A binder for this site on the DUF4116 domain-containing protein from Clostridioides faces a mixed chemical problem: greasy and aromatic side chains lie among acids and lysines, and covering the former must be balanced against taking water away from the latter. The starting design is a 64-residue minibinder with two helices. Every structure and effect described here is computed, and none has been confirmed by experiment.

Target: MNDFEKVSRFSSYLKHVDHQTYEICLVAVKQNGFTLQDIKWNDINLSKEQIYMLYLEGVRQSGLVLKFIDFKNLTKKQVYELCLEAVKQNSHSIFYIEWEQFNFSDEEKLNLCFEAVKQDKEVLKNFNWEKVGCDINADSKRII

Starting binder: MSISDLKELIELLEENIKDLRKEYRELKKHPSKGNTEELEKVLKKLEQNIRIHRKLKRKFRRSQ

The predicted pose of the binder on its target:
Amino acid sequence: MNDFEKVSRFSSYLKHVDHQTYEICLVAVKQNGFTLQDIKWNDINLSKEQIYMLYLEGVRQSGLVLKFIDFKNLTKKQVYELCLEAVKQNSHSIFYIEWEQFNFSDEEKLNLCFEAVKQDKEVLKNFNWEKVGCDINADSKRII
Amino acid sequence: MSISDLKELIELLEENIKDLRKEYRELKKHPSKGNTEELEKVLKKLEQNIRIHRKLKRKFRRSQ
């Protein structure tokens, strides 16, 4: 049984593949997004588009893998799309968004937050609106 | 974000503010040294949620 067939049956076999290919990585990530951590990124000659597709399929399978993604070489549009797909898969992915570094527009921030809260209202209980960086009016002082 | 989505987010925030106010009142009934940190956390959450709710209400009014 070749490496592709082994990984297709057992995504955990990916870390044992000496000569990883885009196709082998993709079939592993589609089964278990956490296998993104088993990819030998420095040993494989992947295009920027192939790297993005692996990340995208990873978050589509398991939104929480968002915390393991290296966003350094992604476009702002790609970063937003990964965050949205991660939150759609798992609302708690919202807590791994690096709001300060990603510099989303207010509309993008609201869309991401709404998607998370719509799925699970409990997300609001632990939400830090200061980290999100939505403009907050300092004149609002009445609490109770 | 659509107008209907914005309205739904505002309503979800209103429910969260209501729950936070209830939590604040319960904690205030039983003041203690162990309670002070929890009170401050709830108060801070309440302030943030009220500020965002006000911003979104203004946004909603402008869209009408």

Residues numbered up to 64 below are the binder's, and those above 100 are the target's. Each mutant is made from, and compared with, the best design so far, called the working design.

## Mutant 1

Problem. Do Leu13→Ile and Lys55→Phe bring about stronger predicted binding than the starting design's?

Solution. Yes, stronger binding is predicted, and both edits are kept. On helix 2, Phe55 trades the lysine's salt bridge to Asp106 for wider contact with the target loop from Cys134 to Ile136. On helix 1, Ile13 rests against Leu124 and Trp129, which leucine only grazes. Burying more nonpolar surface probably helps, though neither edit can be credited alone.

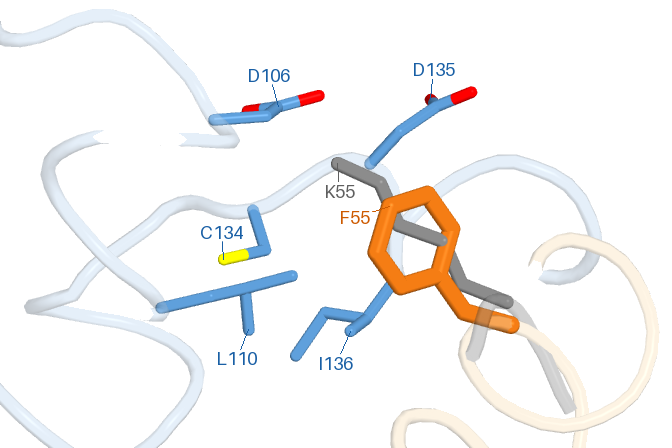
Lys55→Phe near target Asp106, Cys134 and Ile136, with the old side chain gray, the new one orange and target residues blue. The close-ups each come from a single predicted structure, whose polar contacts are dashed; a bond that most other predictions lack is treated as absent in the text.

## Mutant 2

Problem. Would Asn16→Thr, Glu47→Arg and Lys59→Asn strengthen the binder's grip?

Solution. No, the modelled grip is far weaker. Asn59 gives up the lysine's salt bridge to Glu107 and contact with Leu110, meeting Ile143 instead. Thr16 stays on Leu124 and adds Lys125, while position 47 has no lasting partner either way. Ile13 also leaves Trp129, suggesting a disturbance beyond the edited positions.

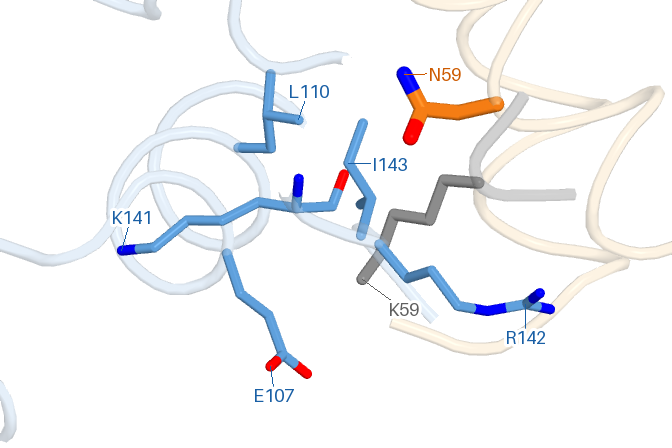
Lys59→Asn with target Glu107, Leu110 and Ile143.

## Mutant 3

Problem. Do Gln48→Leu and Arg51→Ala, on helix 2, do anything to binding at all?

Solution. Yes, they are predicted to weaken it. Leu48 still touches Glu130 but lacks glutamine's hydrogen bonds to Asn128 and the Trp129 backbone. Ala51 keeps arginine's contact with Ile136, while neighbouring Ile52 loses Cys134. The cost could come from either edit or from their combination.

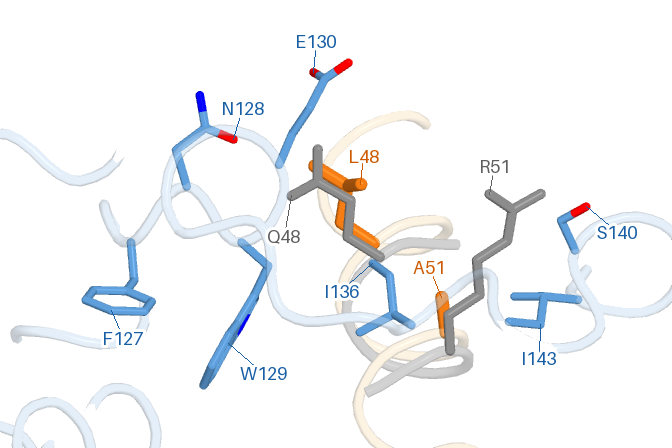
Gln48→Leu and Arg51→Ala with target Asn128, Trp129, Glu130 and Ile136.

## Mutant 4

Problem. Do Met1→Phe, Arg51→Leu and Ile52→Phe give stronger binding than the working design's?

Solution. No, predicted binding weakens greatly. Phe1 stays against Leu110 and Phe114, but the backbone hydrogen bond to Glu107 disappears. Position 51 moves from Ile136 to Ser140 and Ile143. Phe52 keeps Trp129 and exchanges Cys134 and Ile136 for Leu110, which Leu56 no longer touches. The added bulk may seat helix 2 poorly.

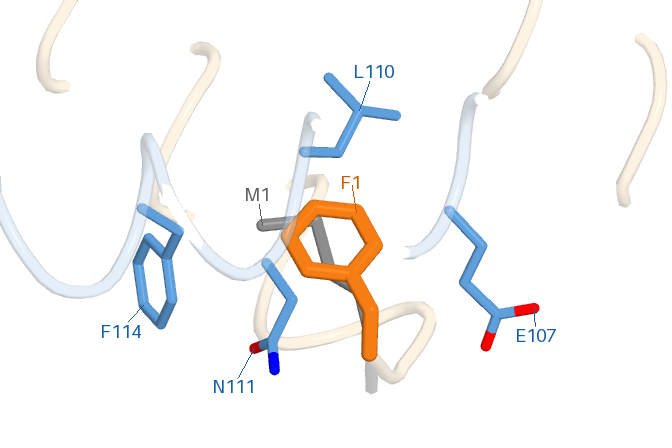
Met1→Phe with target Glu107, Leu110, Asn111 and Phe114.

## Mutant 5

Problem. Would Ile52→Phe and Arg62→Ala tighten the hold on the target?

Solution. No, the computed hold is much weaker. Position 62 has no stable contact before or after, so suspicion falls on Phe52. Its ring again leaves Cys134 and Ile136 for Leu110, and Gln48 loses its hydrogen bond to the Trp129 backbone. With its present neighbours, the ring seems hard to accommodate.

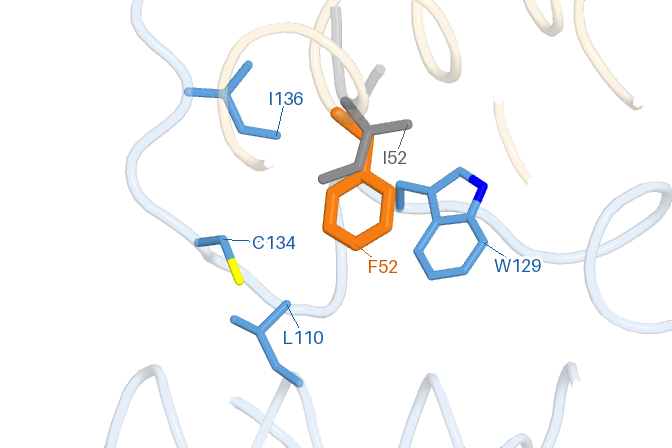
Ile52→Phe with target Leu110, Trp129, Cys134 and Ile136.

## Mutant 6

Problem. Do Met1→Gln, Asp5→Glu and Leu9→Ala affect binding at all?

Solution. Yes, they sharply weaken predicted binding. All three original residues lie against Phe114, and Met1 also meets Leu110 and Glu107. The mutant cannot be placed reliably on the target, so its contacts are unknown. Replacing methionine with a polar amide and shortening leucine plausibly strips nonpolar cover from Phe114.

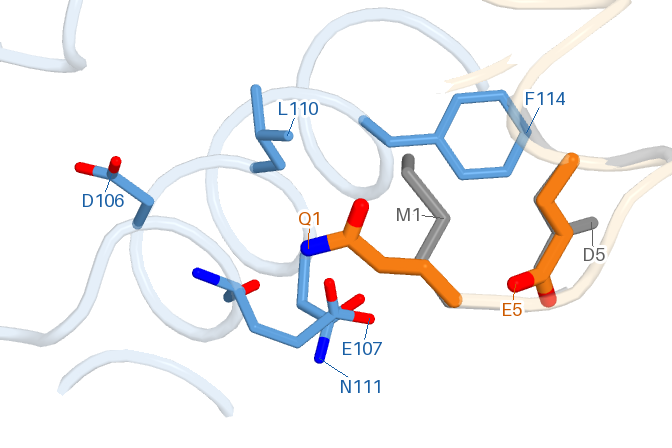
Met1→Gln and Asp5→Glu, laid onto the earlier design's pose, with target Glu107, Leu110 and Phe114.

## Mutant 7

Problem. Do Asn16→Thr and Glu47→Arg bring about stronger binding than the working design's?

Solution. No, binding is predicted to weaken. Thr16 only brushes Leu124, where asparagine sits closely, and Phe55 loses Asp135. Position 47 still has no lasting partner. The drop is smaller than in mutant 2, suggesting that removing Lys59 adds a cost in this version of the binder.

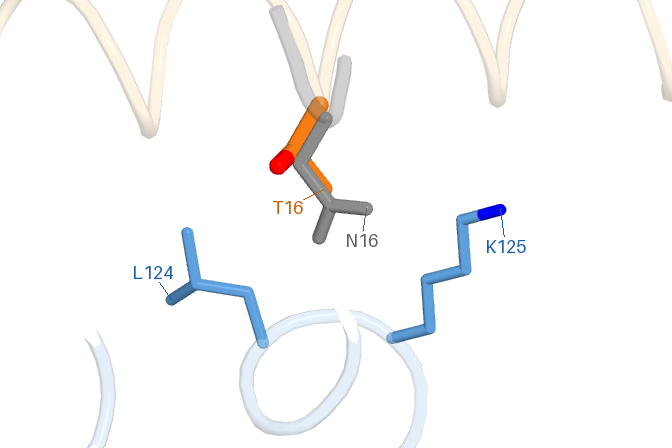
Asn16→Thr with target Leu124 and Lys125.

## Mutant 8

Problem. Would Asn16→Thr, Ile52→Phe and Leu56→Val strengthen the grip?

Solution. Yes, the modelled grip strengthens, and all three edits enter the working design. The binder shifts, and Phe52 lies among Cys113, Leu124 and Trp129, away from isoleucine's partners Cys134 and Ile136. Thr16 and Val56 retain Leu124 and Leu110, respectively. Leu9 gains Val117 and Asp19 forms a salt bridge with Lys121, although Ile13 loses Trp129.

Phe52 and Thr16 both appear in earlier losing mutants, so context matters. A reasonable inference is that the smaller valine, one helical turn from position 52, makes room for the ring to settle, but no mutant tests it alone.

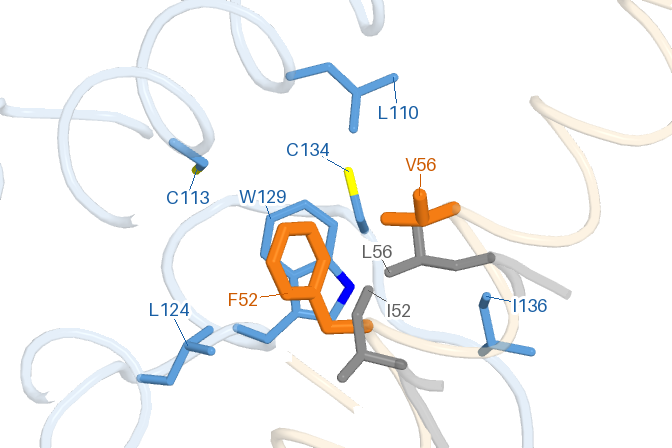
Ile52→Phe and Leu56→Val with target Leu110, Cys113, Leu124 and Trp129.

## Mutant 9

Problem. Do Ile50→Gln and Lys59→Asn do anything to binding?

Solution. Not really, the prediction is neutral, and neither is kept. Gln50 preserves contact with Ile143 and adds a hydrogen bond to its backbone. Asn59 loses the Glu107 salt bridge but, unlike in mutant 2, stays on Leu110. Either the changes offset each other or the bridge matters little in this pose.

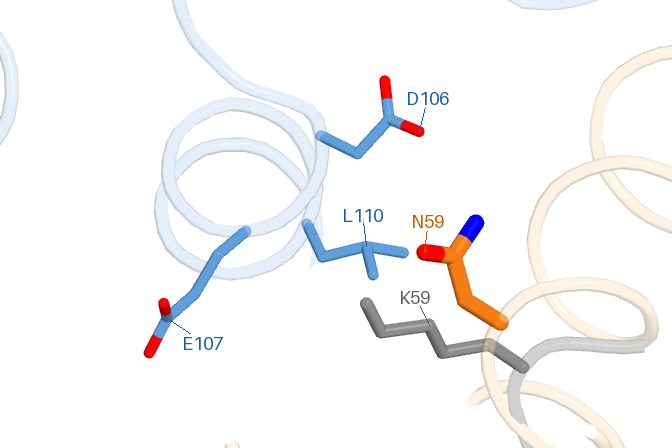
Lys59→Asn with target Asp106, Glu107 and Leu110.

## Mutant 10

Problem. Do Leu43→Ala and Lys59→Asn produce stronger binding?

Solution. No; predicted binding roughly matches that of the working design, which stays unchanged. Shortening Leu43 removes its contact with Ile144, and Asn59 again keeps Leu110 without bridging to Glu107. Both lost contacts lie toward the edges of the interface and appear dispensable here.

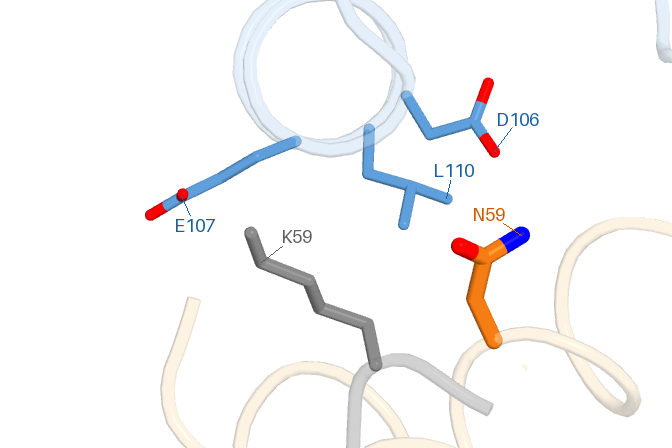
Lys59→Asn beside target Asp106, Glu107 and Leu110.

## Mutant 11

Problem. Would Ile13→Val and Phe55→Arg strengthen the binder's hold?

Solution. No, they weaken the predicted hold. Val13 preserves contact with Leu124. Phe55 now spans Asp106, Leu110, Trp129 and Cys134, whereas arginine keeps only Asp106, forming a salt bridge. Gln48 also loses its hydrogen bonds to the target backbone. As in mutant 1, a charge pair here seems worth less than a buried ring.

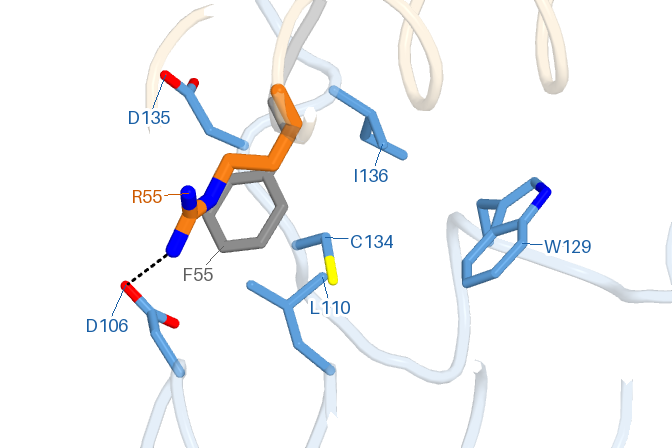
Phe55→Arg with target Asp106, Leu110, Trp129 and Cys134.

## Mutant 12

Problem. Do Gln48→Leu, Ile50→Gln and Lys59→Asn change binding at all?

Solution. Not really; computed binding is about level, and the edits are dropped. Gln50 and Asn59 behave as in mutant 9. Leu48 forfeits hydrogen bonds to the Trp129 and Glu130 backbone but lies along both residues and Asn128. This contact, broader than in mutant 3, may compensate.

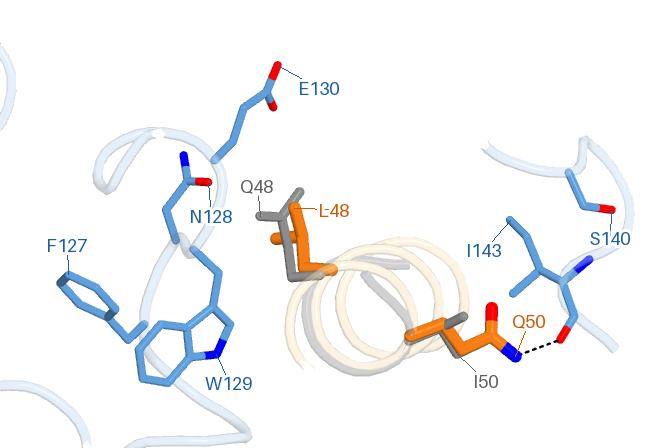
Gln48→Leu and Ile50→Gln with target Asn128, Trp129, Glu130 and Ile143.

## Mutant 13

Problem. Do Phe52→Leu, Phe55→Tyr and Lys59→Arg yield stronger binding than the working design's?

Solution. No, modelled binding weakens. Leu52 keeps Trp129 but no longer reaches Cys113 or Leu124. Tyr55 holds Leu110 while moving off Trp129 toward Asp135 and Ile136. Arg59 reproduces the lysine's contacts, so the altered fit at 52 and 55 is the likelier cause.

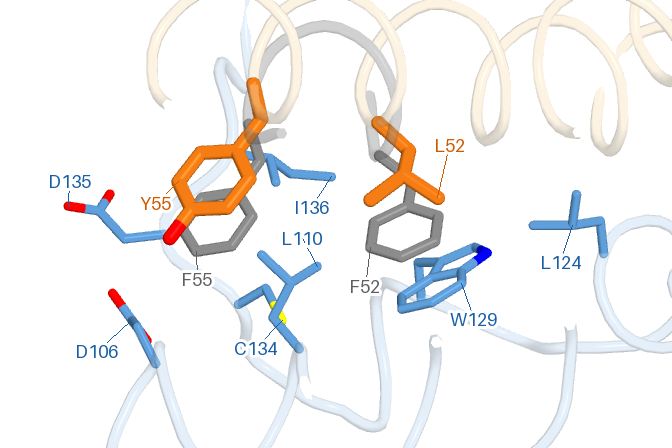
Phe55→Tyr and Phe52→Leu with target Leu110, Leu124, Trp129 and Ile136.

## Mutant 14

Problem. Would Leu43→Phe and Phe52→Tyr improve the grip?

Solution. No, the grip is expected to weaken. Phe43 keeps Ile144 and adds Ile143. Tyr52 retains Leu124 and Trp129 but trades Cys113 for Cys134. A hydroxyl is costly to bury without a partner and may suit this nonpolar spot poorly, although Phe43 could also contribute.

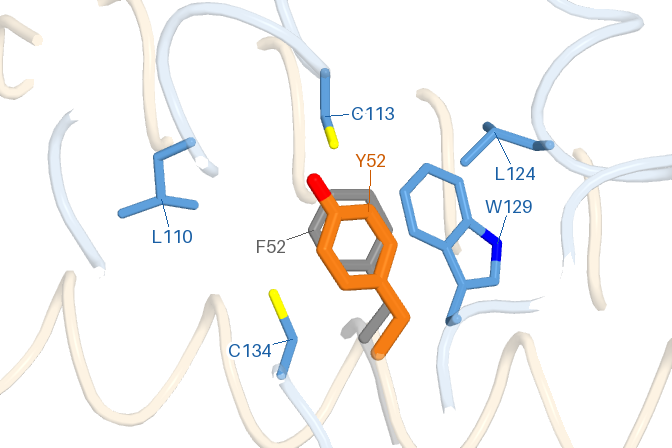
Phe52→Tyr with target Cys113, Leu124, Trp129 and Cys134.

## Mutant 15

Problem. Do Glu8→Met and Arg58→Val make any difference to binding?

Solution. Not really, they are neutral in the prediction and are not kept. Met8 leans on Phe114 as glutamate does, and position 58 only skims Ile136 either way. Greasier side chains apparently add little when they reach no new partner.

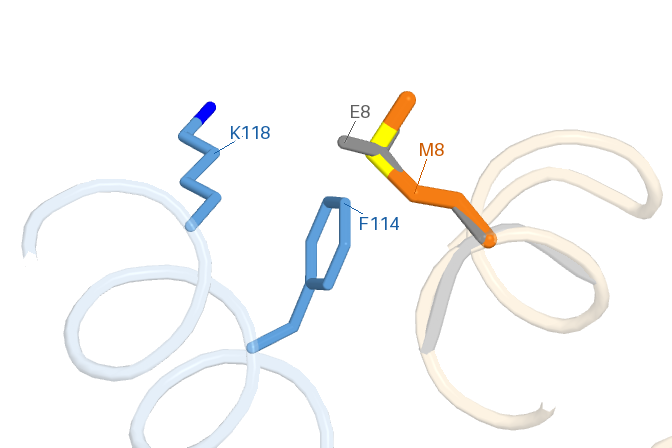
Glu8→Met with target Phe114 and Lys118.

## Mutant 16

Problem. Do Met1→Asn, Gln48→Arg and Phe52→Leu bring about stronger binding?

Solution. No, predicted binding is far weaker. Asn1 loses Glu107, Leu110 and Phe114 and merely grazes Asn111. Leu52 again abandons Cys113 and Leu124. Arg48 replaces hydrogen bonds to the target backbone with one to Asn128 and a Glu130 salt bridge, which apparently cannot repay the lost nonpolar contact.

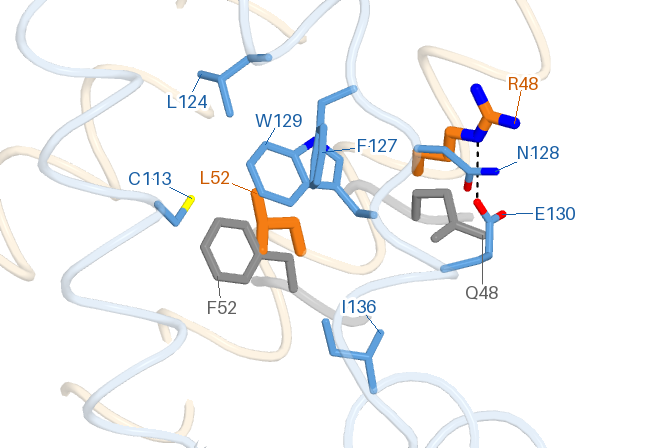
Gln48→Arg and Phe52→Leu with target Cys113, Leu124, Asn128, Trp129 and Glu130.

## Mutant 17

Problem. Would Leu12→His, Glu15→Gln and Lys45→Tyr strengthen the hold on the target?

Solution. No, the computed hold weakens. His12 keeps Val117 but leaves Lys121, uncharged Gln15 loses its salt bridge to that lysine, and the bridge from Asp19 goes too. Tyr45 retains Lys125 and adds Asn126. Releasing Lys121 is the likeliest explanation, though the edits are not tested separately.

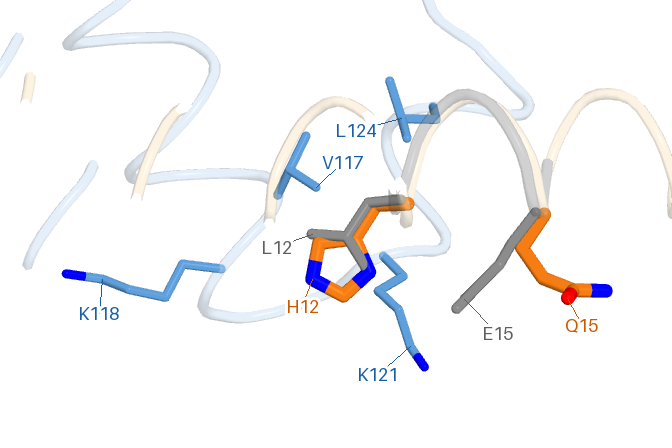
Leu12→His and Glu15→Gln with target Val117 and Lys121.

## What the target wants

The best design overall is mutant 8, carrying Leu13→Ile, Asn16→Thr, Ile52→Phe, Lys55→Phe and Leu56→Val. Its interface is confidently modelled, and its predicted binding is far better than the starting design's.

Final binder: MSISDLKELIELIEETIKDLRKEYRELKKHPSKGNTEELEKVLKKLEQNIRFHRFVKRKFRRSQ

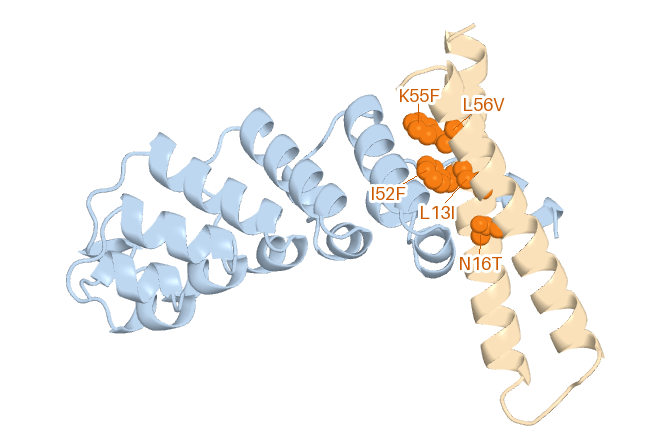
The final complex, with the target pale blue, the binder pale orange and side chains that differ from the start as orange spheres.

The predictions favor an aromatic centre on binder helix 2: Phe52 against Cys113, Leu124 and Trp129, and Phe55 against Leu110, Trp129 and Cys134. Phe52 is favored only in the company of Val56 and Thr16, so a large ring and its surroundings are best designed together. Around this centre, they favor nonpolar Met1, Leu9, Leu12 and Ile13 over target Phe114, Val117 and Leu124, with acidic Glu15 and Asp19 beside Lys121.

In the final pose, binder positions 8, 43, 48, 50, 58 and 59 tolerate some substitutions without predicted gain. Judging from combined edits, the things to avoid are a positive charge at 55, leucine or tyrosine at 52, polar or shortened side chains at 1 and 9, and loss of the partners of Lys121.